# Mutating an antibody Fv against a HotDog ACOT-type domain

A lysine stands out on this HotDog ACOT-type domain-containing protein from Pseudomonadota, placing a positive charge just before a strand turns into a short loop. The Fv discussed here covers that turn and the target's C-terminal tail. All structures and binding outcomes below come from computation, and none has been measured.

Target: MPSNTNPSGDIFGGWILSQMDIAGGVQANRIANGKTATVGVESVRFMRPVKVGDLVSCYTRVKKIGNTSVSIDITAWTTDHFHPGDAIKVTEGLFTYVAIDKNGLPITIRVDN

Starting Fv: VH: QVQLQESGPGLVKPSETLSLTCTVSGFSISGYDWHWVRQAPGKGLEWLGVIDTPTLTFYNTPFTSRLTISVDTSKNQFSLKLSSVTAADTAVYYCARFGALALDHWGQGTLVTVSS VL: EIVLTQSPDFQSVTPKEKVTITCRASQSILSSLHWYQQKPDQSPKLLIKHATTLQSGIPSRFSGSGSGTDFTLTINSLEAEDAATYYCQQSYQLPLTFGQGTKLEIK

A model of the two together, with the target as the first chain:
């Protein structure tokens, strides 16, 4: 995705956030057993630039399961594709997802035994 | 040890605003959803509402025009304001934590009487 | 909103007997039903969550069963300390709702 780079060849933070949001959304959909929508992204810190060619990995940790919402701590890490043992945290943030119906309205997170 | 403690005036005059605070210890308030439930003397439990984030609140239908639930993270507290009270609002008010998809911790309750 | 109807409203029971309390929902709520005990002048206490899961610290004589619309709380050998009012509550849909309560007394 060359259009996602600044003049120095670094990947824009917006692209990294979109990857984190996708990872969080997968987790939130599993917890909600259905569709969710991102309703907030908070406490975002960009710690290191990401270079073209780096391997990006996202890690999710569920922070909160509410009546309708899931909050997930997400971290993004990079490795050099020639030196994969030295992962470096590059971005972190708190992503909040709400369970929604077919009309986009909030619904509860439900237990099915 | 998790504790929820309701506080506020026990007597409120008709037409005024009932204001209660729940103080939370043992957990960060931002980690859970927080509920208010009340019980009129000799009656059952009535759910009032919940706050997830400052912008994500849900109120039981009869209270949508009178109820405000808010949170103060710096004090680890959340609050209830119920405006335009009548004698029908006399009840024990409980705060409760929503954890593991259930109301797993409750405060001790505080009686609020609405009377002249 | 979802109406929960408990049965019976009141029951006077002998110690060591088995007690059954039912809760019927006006629509399917899957397993999003919880049971609470409330002793006089005390706050409610969570007994059973998600229809069948015993809350930590609750005696094993309490159990829950059911799914969909029909749910049951069972006390297998009643003890004197179990005299209380019992409520079911659903979390399937907002607003959260409670059953009307079942009062148990000791004969």
């Amino acid at each position: 995705m060359p259009s996602n780079t600044n003049p120095s060849g670094d990947i824009f933070g917006g692209w990294i956030l979109s990857q984190m949001d996708i990872a969080g959304g997968v987790q939130a959909n599993r917890i909600a057993n259905g569709k969710t929508a991102t309703v907030g992204v908070e406490s975002v810190r960009f710690m290191r630039p990401v270079k073209v060619g780096d391997l990006v990995s996202c890690y999710t940790r569920v922070k909160k399961i509410g009546n309708t919402s899931v909050s997930i701590d997400i971290t993004a890490w990079t490795t050099d594709h020639f030196h994969p043992g030295d992962a470096i945290k590059v971005t972190e943030g708190l992503f909040t997802y709400v369970a929604i119906d077919k009309n986009g309205l909030p619904i509860t997170i439900r237990v099915d035994n | 040890q998790v504790q929820l403690q309701e506080s506020g005036p026990g007597l409120v005059k008709p037409s005024e605003t009932l204001s209660l605070t729940c103080t939370v210890s043992g957990f960060s308030i931002s980690g859970y959803d927080w509920h208010w439930v009340r019980q009129a003397p000799g009656k059952g439990l009535e759910w009032l509402g919940v706050i997830d984030t400052p912008t994500l609140t849900f109120y039981n239908t009869p209270f949508t025009s009178r109820l405000t639930i808010s949170v103060d993270t710096s004090k680890n507290q959340f609050s209830l304001k119920l405006s335009s009270v009548t004698a029908a609002d006399t009840a024990v008010y409980y705060c409760a934590r929503f954890g593991a998809l259930a109301l797993d911790h409750w405060g001790q309750g505080t009686l609020v009487t609405v009377s002249s | 909103e979802i109406v929960l109807t408990q049965s019976p409203d009141f029951q006077s029971v002998t110690p060591k007997e088995k007690v059954t309390i039912t809760c019927r929902a006006s629509q399917s709520i899957l397993s999003s039903l919880h049971w609470y005990q409330q002793k006089p002048d005390q706050s409610p206490k969570l007994l059973i969550k998600h229809a069948t899961t015993l809350q930590s610290g609750i005696p094993s004589r309490f159990s829950g069963s059911g799914s969909g619309t029909d749910f049951t709380l069972t006390i297998n050998s009643l003890e004197a300390e179990d005299a209380a009012t019992y409520y079911c509550q659903q979390s399937y849909q907002l607003p959260l709702t409670f059953g009307q309560g079942t009062k148990l007394e000791i004969k």

Numbering is sequential along each chain. Antibody residues are labelled VH or VL, and unlabelled residues belong to the target. The lysine is K64, the turn runs from G66 to T68, and the tail from P106 to N113. Each mutant is built on and compared with the current lead, initially the starting Fv.

## VH L56I with VL S31T

VH L56 in CDR-H2 grazes T68, S69 and V98, while VL S31 in CDR-L1 nestles against V111 and N113 and hydrogen-bonds to both. The pair ranks far worse, with no reliable pose. Both mutations add beta branching, which may crowd the interface, but neither can be blamed alone.

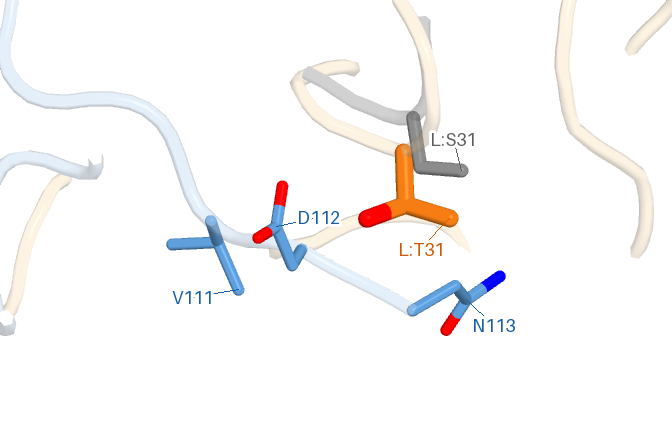
VL S31T beside V111, D112 and N113, with the old side chain gray, the new one orange and target residues blue. Only one of the repeated predictions is pictured each time, with dashes for its possible hydrogen bonds; the description keeps to bonds found in a majority of the models.

## VH Y32Q

VH Y32 in CDR-H1 hydrogen-bonds to K64 through its own backbone. Glutamine is predicted to impair binding severely, and no convincing complex emerges. Since glutamine offers the same backbone, the ring may serve to hold the loop in shape.

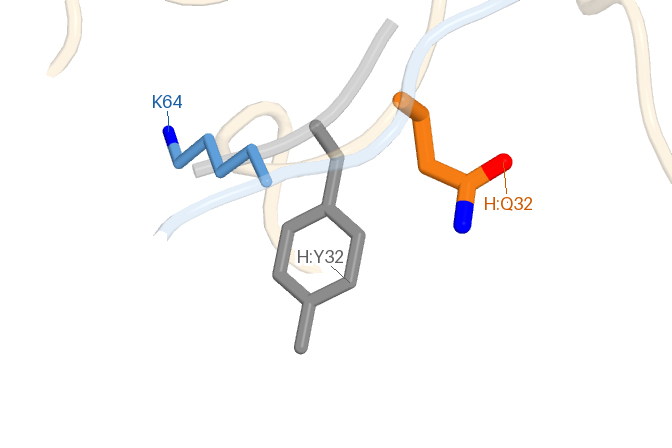
VH Y32Q near K64.

## VL S32I

VL S32 in CDR-L1 hydrogen-bonds to the backbone of V111. With isoleucine, predicted binding is sharply reduced and the pose is uncertain. A branched hydrocarbon cannot supply that bond, which is a plausible cause.

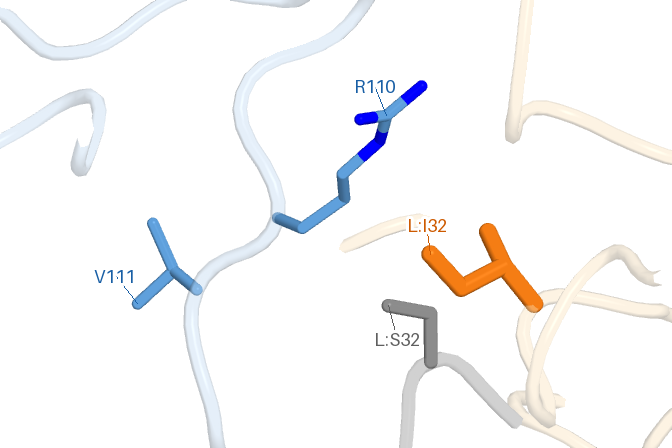
VL S32I beside R110 and V111.

## VH Y32E

This mutant puts an acid at VH Y32, whose backbone bonds to K64. It ranks far worse and cannot be placed reliably. An opposite charge near the lysine apparently does not make up for the ring, consistent with a structural role for tyrosine.

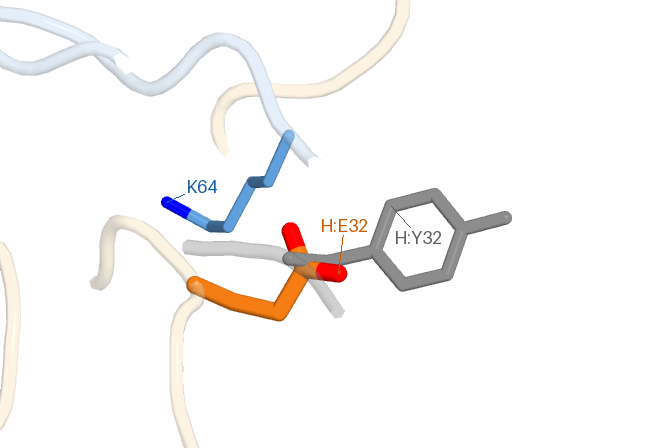
VH Y32E near K64.

## VL Q93I

VL Q93 in CDR-L3 only brushes T108. Isoleucine is expected to help, and this mutant becomes the current lead. The new side chain lightly touches T108 and R110, too little to explain the gain.

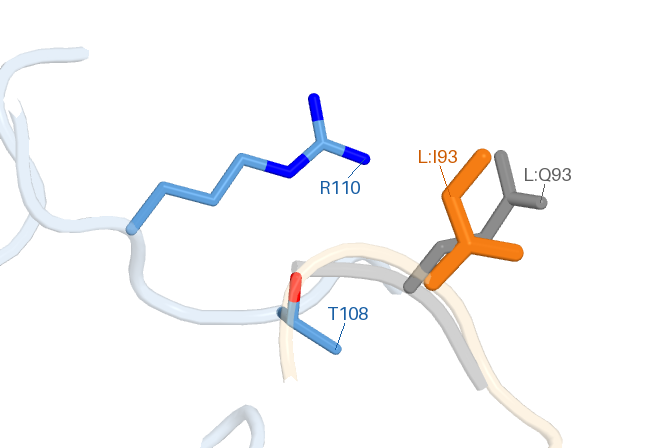
VL Q93I with T108 and R110.

## VL L94F

VL L94, also in CDR-L3, rests against T108. The phenylalanine mutant is predicted to bind more tightly and is carried forward. Its ring keeps T108 and reaches N67 and T68, bridging tail and turn. That broader packing probably outweighs the loss of a hydrogen bond from the VH D52 backbone to K64.

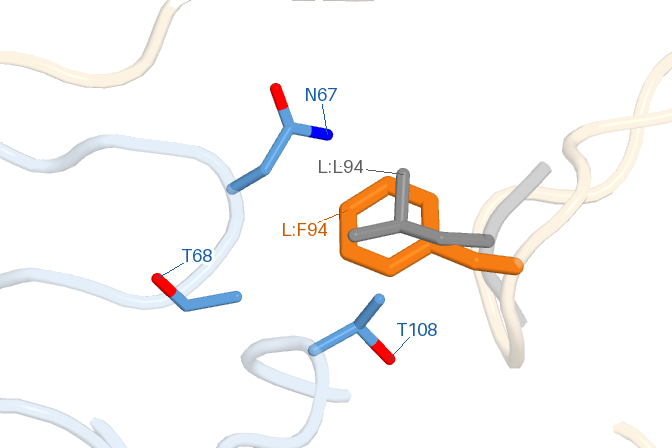
VL L94F with N67, T68 and T108.

## VH F98R with VL H50L

VH F98 in CDR-H3 lies against G66 and N67. VL H50 in CDR-L2 contacts V111, and its backbone bonds to N113. Together the mutations are expected to hurt badly, leaving no dependable pose. Arginine may be a poor substitute for a flat ring over glycine, though the effects cannot be separated.

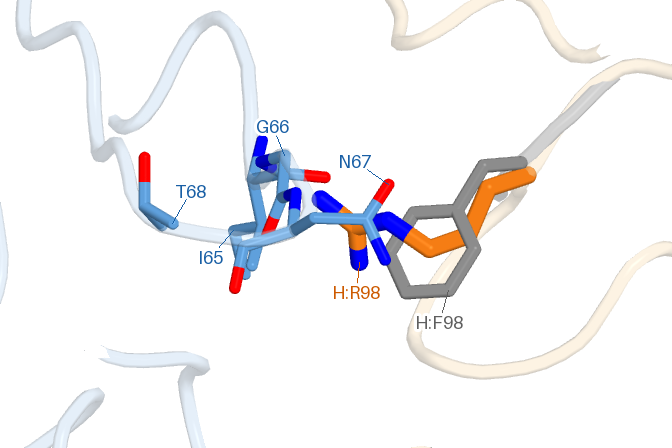
VH F98R laid onto the earlier design's pose, with I65 through T68.

## VL L30F with VL S31R

In CDR-L1, VL L30 leans on D112 and VL S31 bonds to V111 and N113. Predicted binding is essentially unchanged, so the current lead stays.

VL F30 now meets N113, while VL R31 merely skims V111 and D112. The tail also loses its hydrogen bonds to VL S32 and VL H50, and VH L101 leaves I65. Gains elsewhere may compensate: VH D52 adds hydrogen bonds to K64 and the S69 backbone, and VH L56 settles against V98.

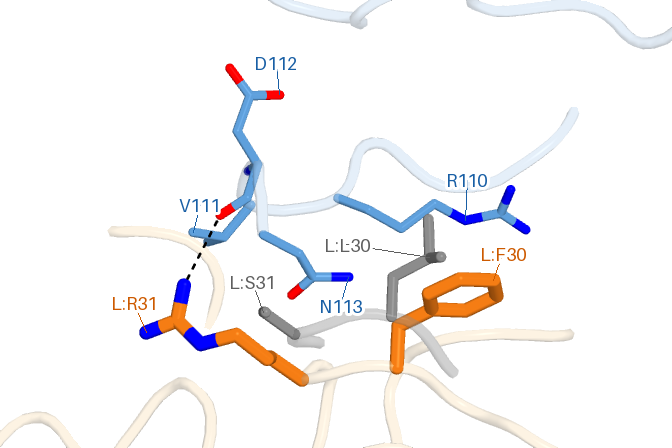
VL L30F and VL S31R along R110 through N113.

## VL S31M

Here VL S31, with its hydrogen bonds to V111 and N113, changes alone. The mutant is predicted to bind more weakly. Methionine keeps the backbone pairing with V111 and lies along V111 through N113, but the serine's bonds to N113 vanish, as do those from VL H50 and VL T52. Extra packing here seems insufficient to replace that polar network.

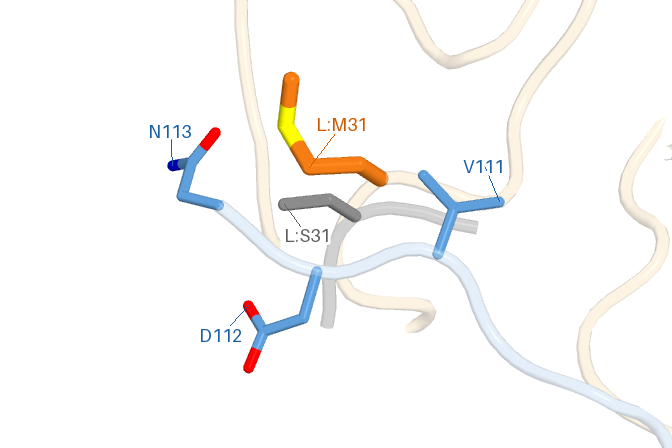
VL S31M beside V111, D112 and N113.

## VL I29V with VL I93M

VL I29 in CDR-L1 just reaches V111, and VL I93 grazes T108 and R110. Predicted binding is improved, and both mutations join the current lead. Their contacts remain equally light, while VH D52 gains a hydrogen bond to the S69 backbone. A subtle repositioning is possible, but neither mutation can take individual credit.

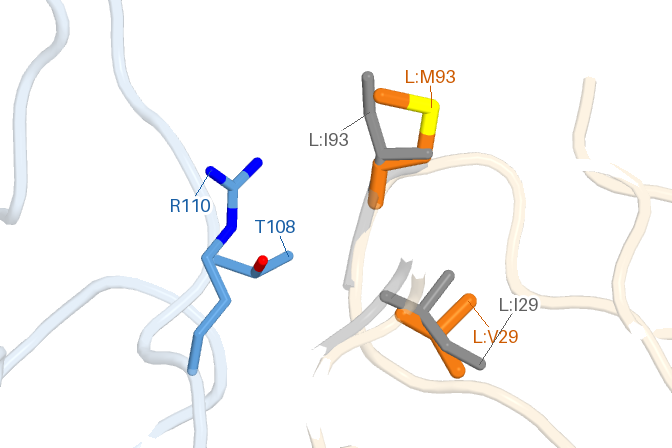
VL I93M and VL I29V, with T108 and R110.

## VL L96Y

VL L96 in CDR-L3 makes marginal contact with N67. Tyrosine ranks far worse and yields no trustworthy pose. This position typically lies where VH meets VL, so a large ring may not fit.

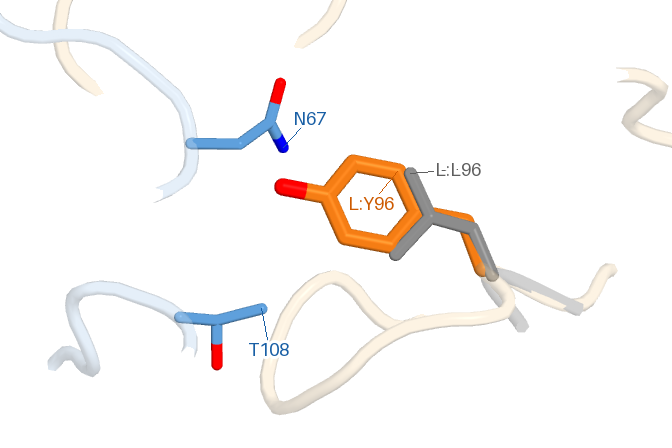
VL L96Y laid onto the earlier design's pose, with N67 and T108.

## VL S32N

Asparagine replaces VL S32, a hydrogen-bond partner of the V111 backbone. The mutant ranks about the same and is not kept. It preserves the bond and adds packing against R110 and V111, while VH L101 loses contact with V111. Set beside isoleucine, this suggests that hydrogen bonding matters more here than minimal size.

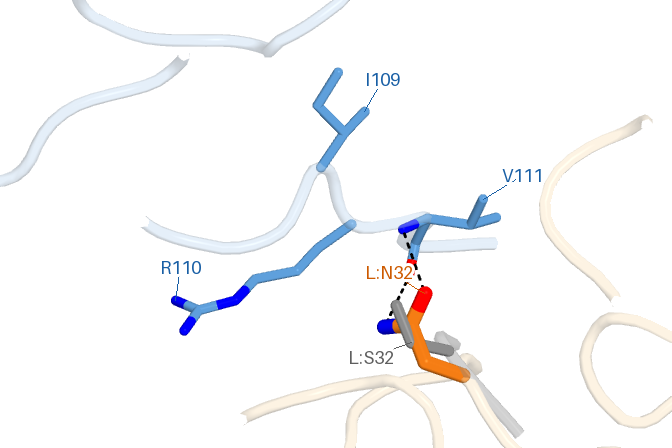
VL S32N beside I109, R110 and V111.

## VH D33Y

VH D33 in CDR-H1 forms a salt bridge with K64, sits against G66 and bonds to the N67 backbone. Tyrosine is predicted to impair binding greatly, with no clear docking arrangement. Lost charge and added bulk against the turn probably both contribute.

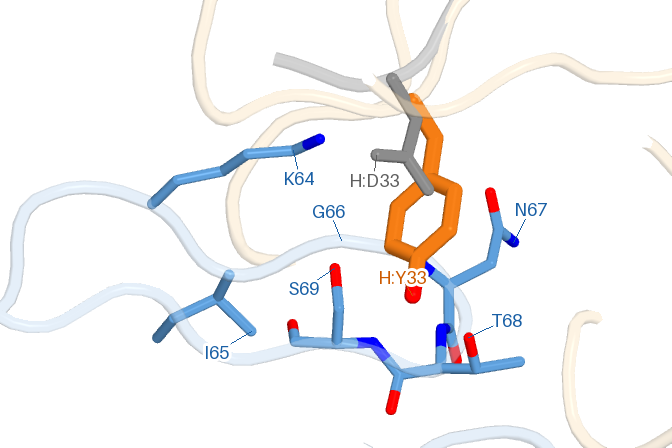
VH D33Y laid onto the earlier design's pose, with K64 through S69.

## VH D52L

VH D52 in CDR-H2 also pairs with the charge of K64, and hydrogen-bonds to the side chains and backbones of T68 and S69. Leucine is expected to hurt severely, and the pose is unresolved. Its similar shape comes without charge or side-chain hydrogen bonding, the likely problem.

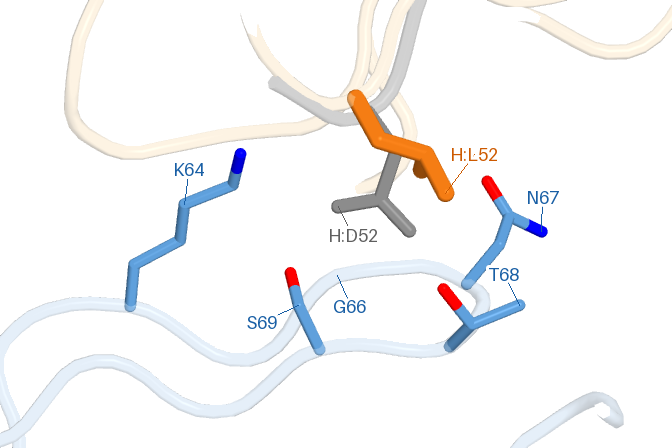
VH D52L laid onto the earlier design's pose, near K64, T68 and S69.

## VH D33Q with VL L30H

VH D33 engages K64, G66 and N67, while VL L30 touches D112. This mutant is predicted to bind far more weakly and has no settled pose. Losing the salt bridge would fit the VH D33Y result, although the histidine may contribute.

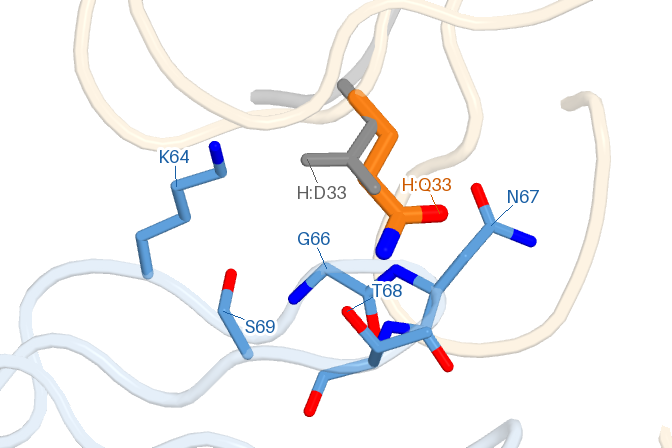
VH D33Q laid onto the earlier design's pose, near K64, G66 and N67.

## VH L56N

In the current lead, VH L56 only skims T68 and V98. Asparagine ranks far worse. The Fv adopts a different pose, in which the new residue has no consistent target contact. The leucine's faint contacts do not explain so large an effect, though it may support CDR-H2.

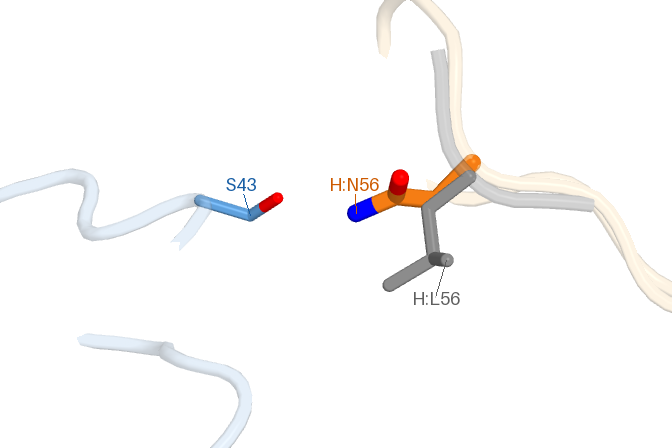
VH L56N with the old binder laid onto the new pose, showing target S43.

## VH D52N

An amide replaces the carboxylate of VH D52, which engages K64, T68 and S69. Predicted binding is greatly reduced, and no reliable complex forms. Asparagine keeps the size and can still hydrogen-bond, so together with the leucine result this points to a need for negative charge.

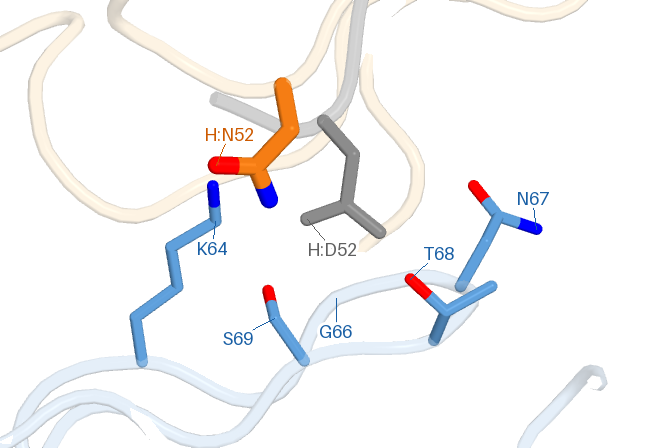
VH D52N laid onto the earlier design's pose, near K64, T68 and S69.

## VL Y92W with VL F94V

In CDR-L3, VL Y92 lies against R110 and bonds through its backbone to T108 and R110, while VL F94 covers N67, T68 and T108. The combination ranks far worse, without a credible pose. Valine may be too short to reach the turn, or tryptophan too bulky beside R110, or both.

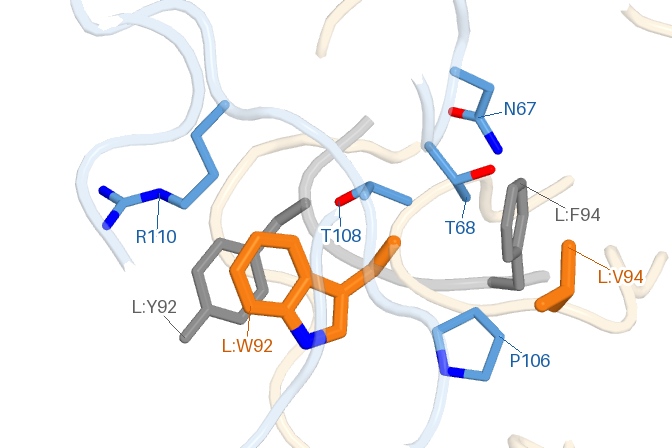
VL Y92W and VL F94V with N67, T68, P106, T108 and R110.

## What this target wants from a binder

The best design carries VL I29V, VL Q93M and VL L94F, and ranks far better than the starting Fv.

Final Fv: VH: QVQLQESGPGLVKPSETLSLTCTVSGFSISGYDWHWVRQAPGKGLEWLGVIDTPTLTFYNTPFTSRLTISVDTSKNQFSLKLSSVTAADTAVYYCARFGALALDHWGQGTLVTVSS VL: EIVLTQSPDFQSVTPKEKVTITCRASQSVLSSLHWYQQKPDQSPKLLIKHATTLQSGIPSRFSGSGSGTDFTLTINSLEAEDAATYYCQQSYMFPLTFGQGTKLEIK

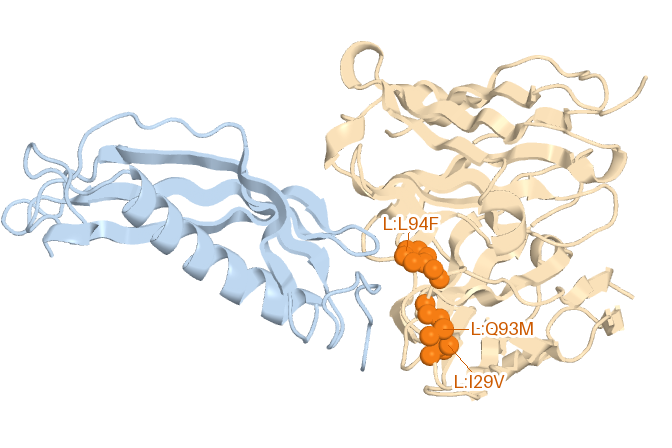
The final complex, with the target pale blue, the binder pale orange and side chains that differ from the start as orange spheres.

At K64 and the turn, the predictions favor aspartates at VH 33 and VH 52, which combine salt bridges with hydrogen bonds. Around them, the modelled interface has VH H35 bonding to N67, VH F98 over G66 and N67, and VH F58 against T68 and P106. Phenylalanine is preferred to leucine at VL 94, where it spans turn and tail.

Along the tail, the predictions favor compact hydrogen-bonding residues: serine at VL 31, and serine or asparagine at VL 32. VH L101, VL L30, VL H50 and VL Y92 supply packing. At the rim, VL 93 does well with a hydrophobic residue, either isoleucine or methionine paired with VL V29.

The predictions argue against removing either aspartate's charge, placing isoleucine at VL 32 or methionine at VL 31, and enlarging VL L96 to tyrosine. They also favor keeping VH Y32 and VH L56, since a side chain with little target contact is not necessarily free to change.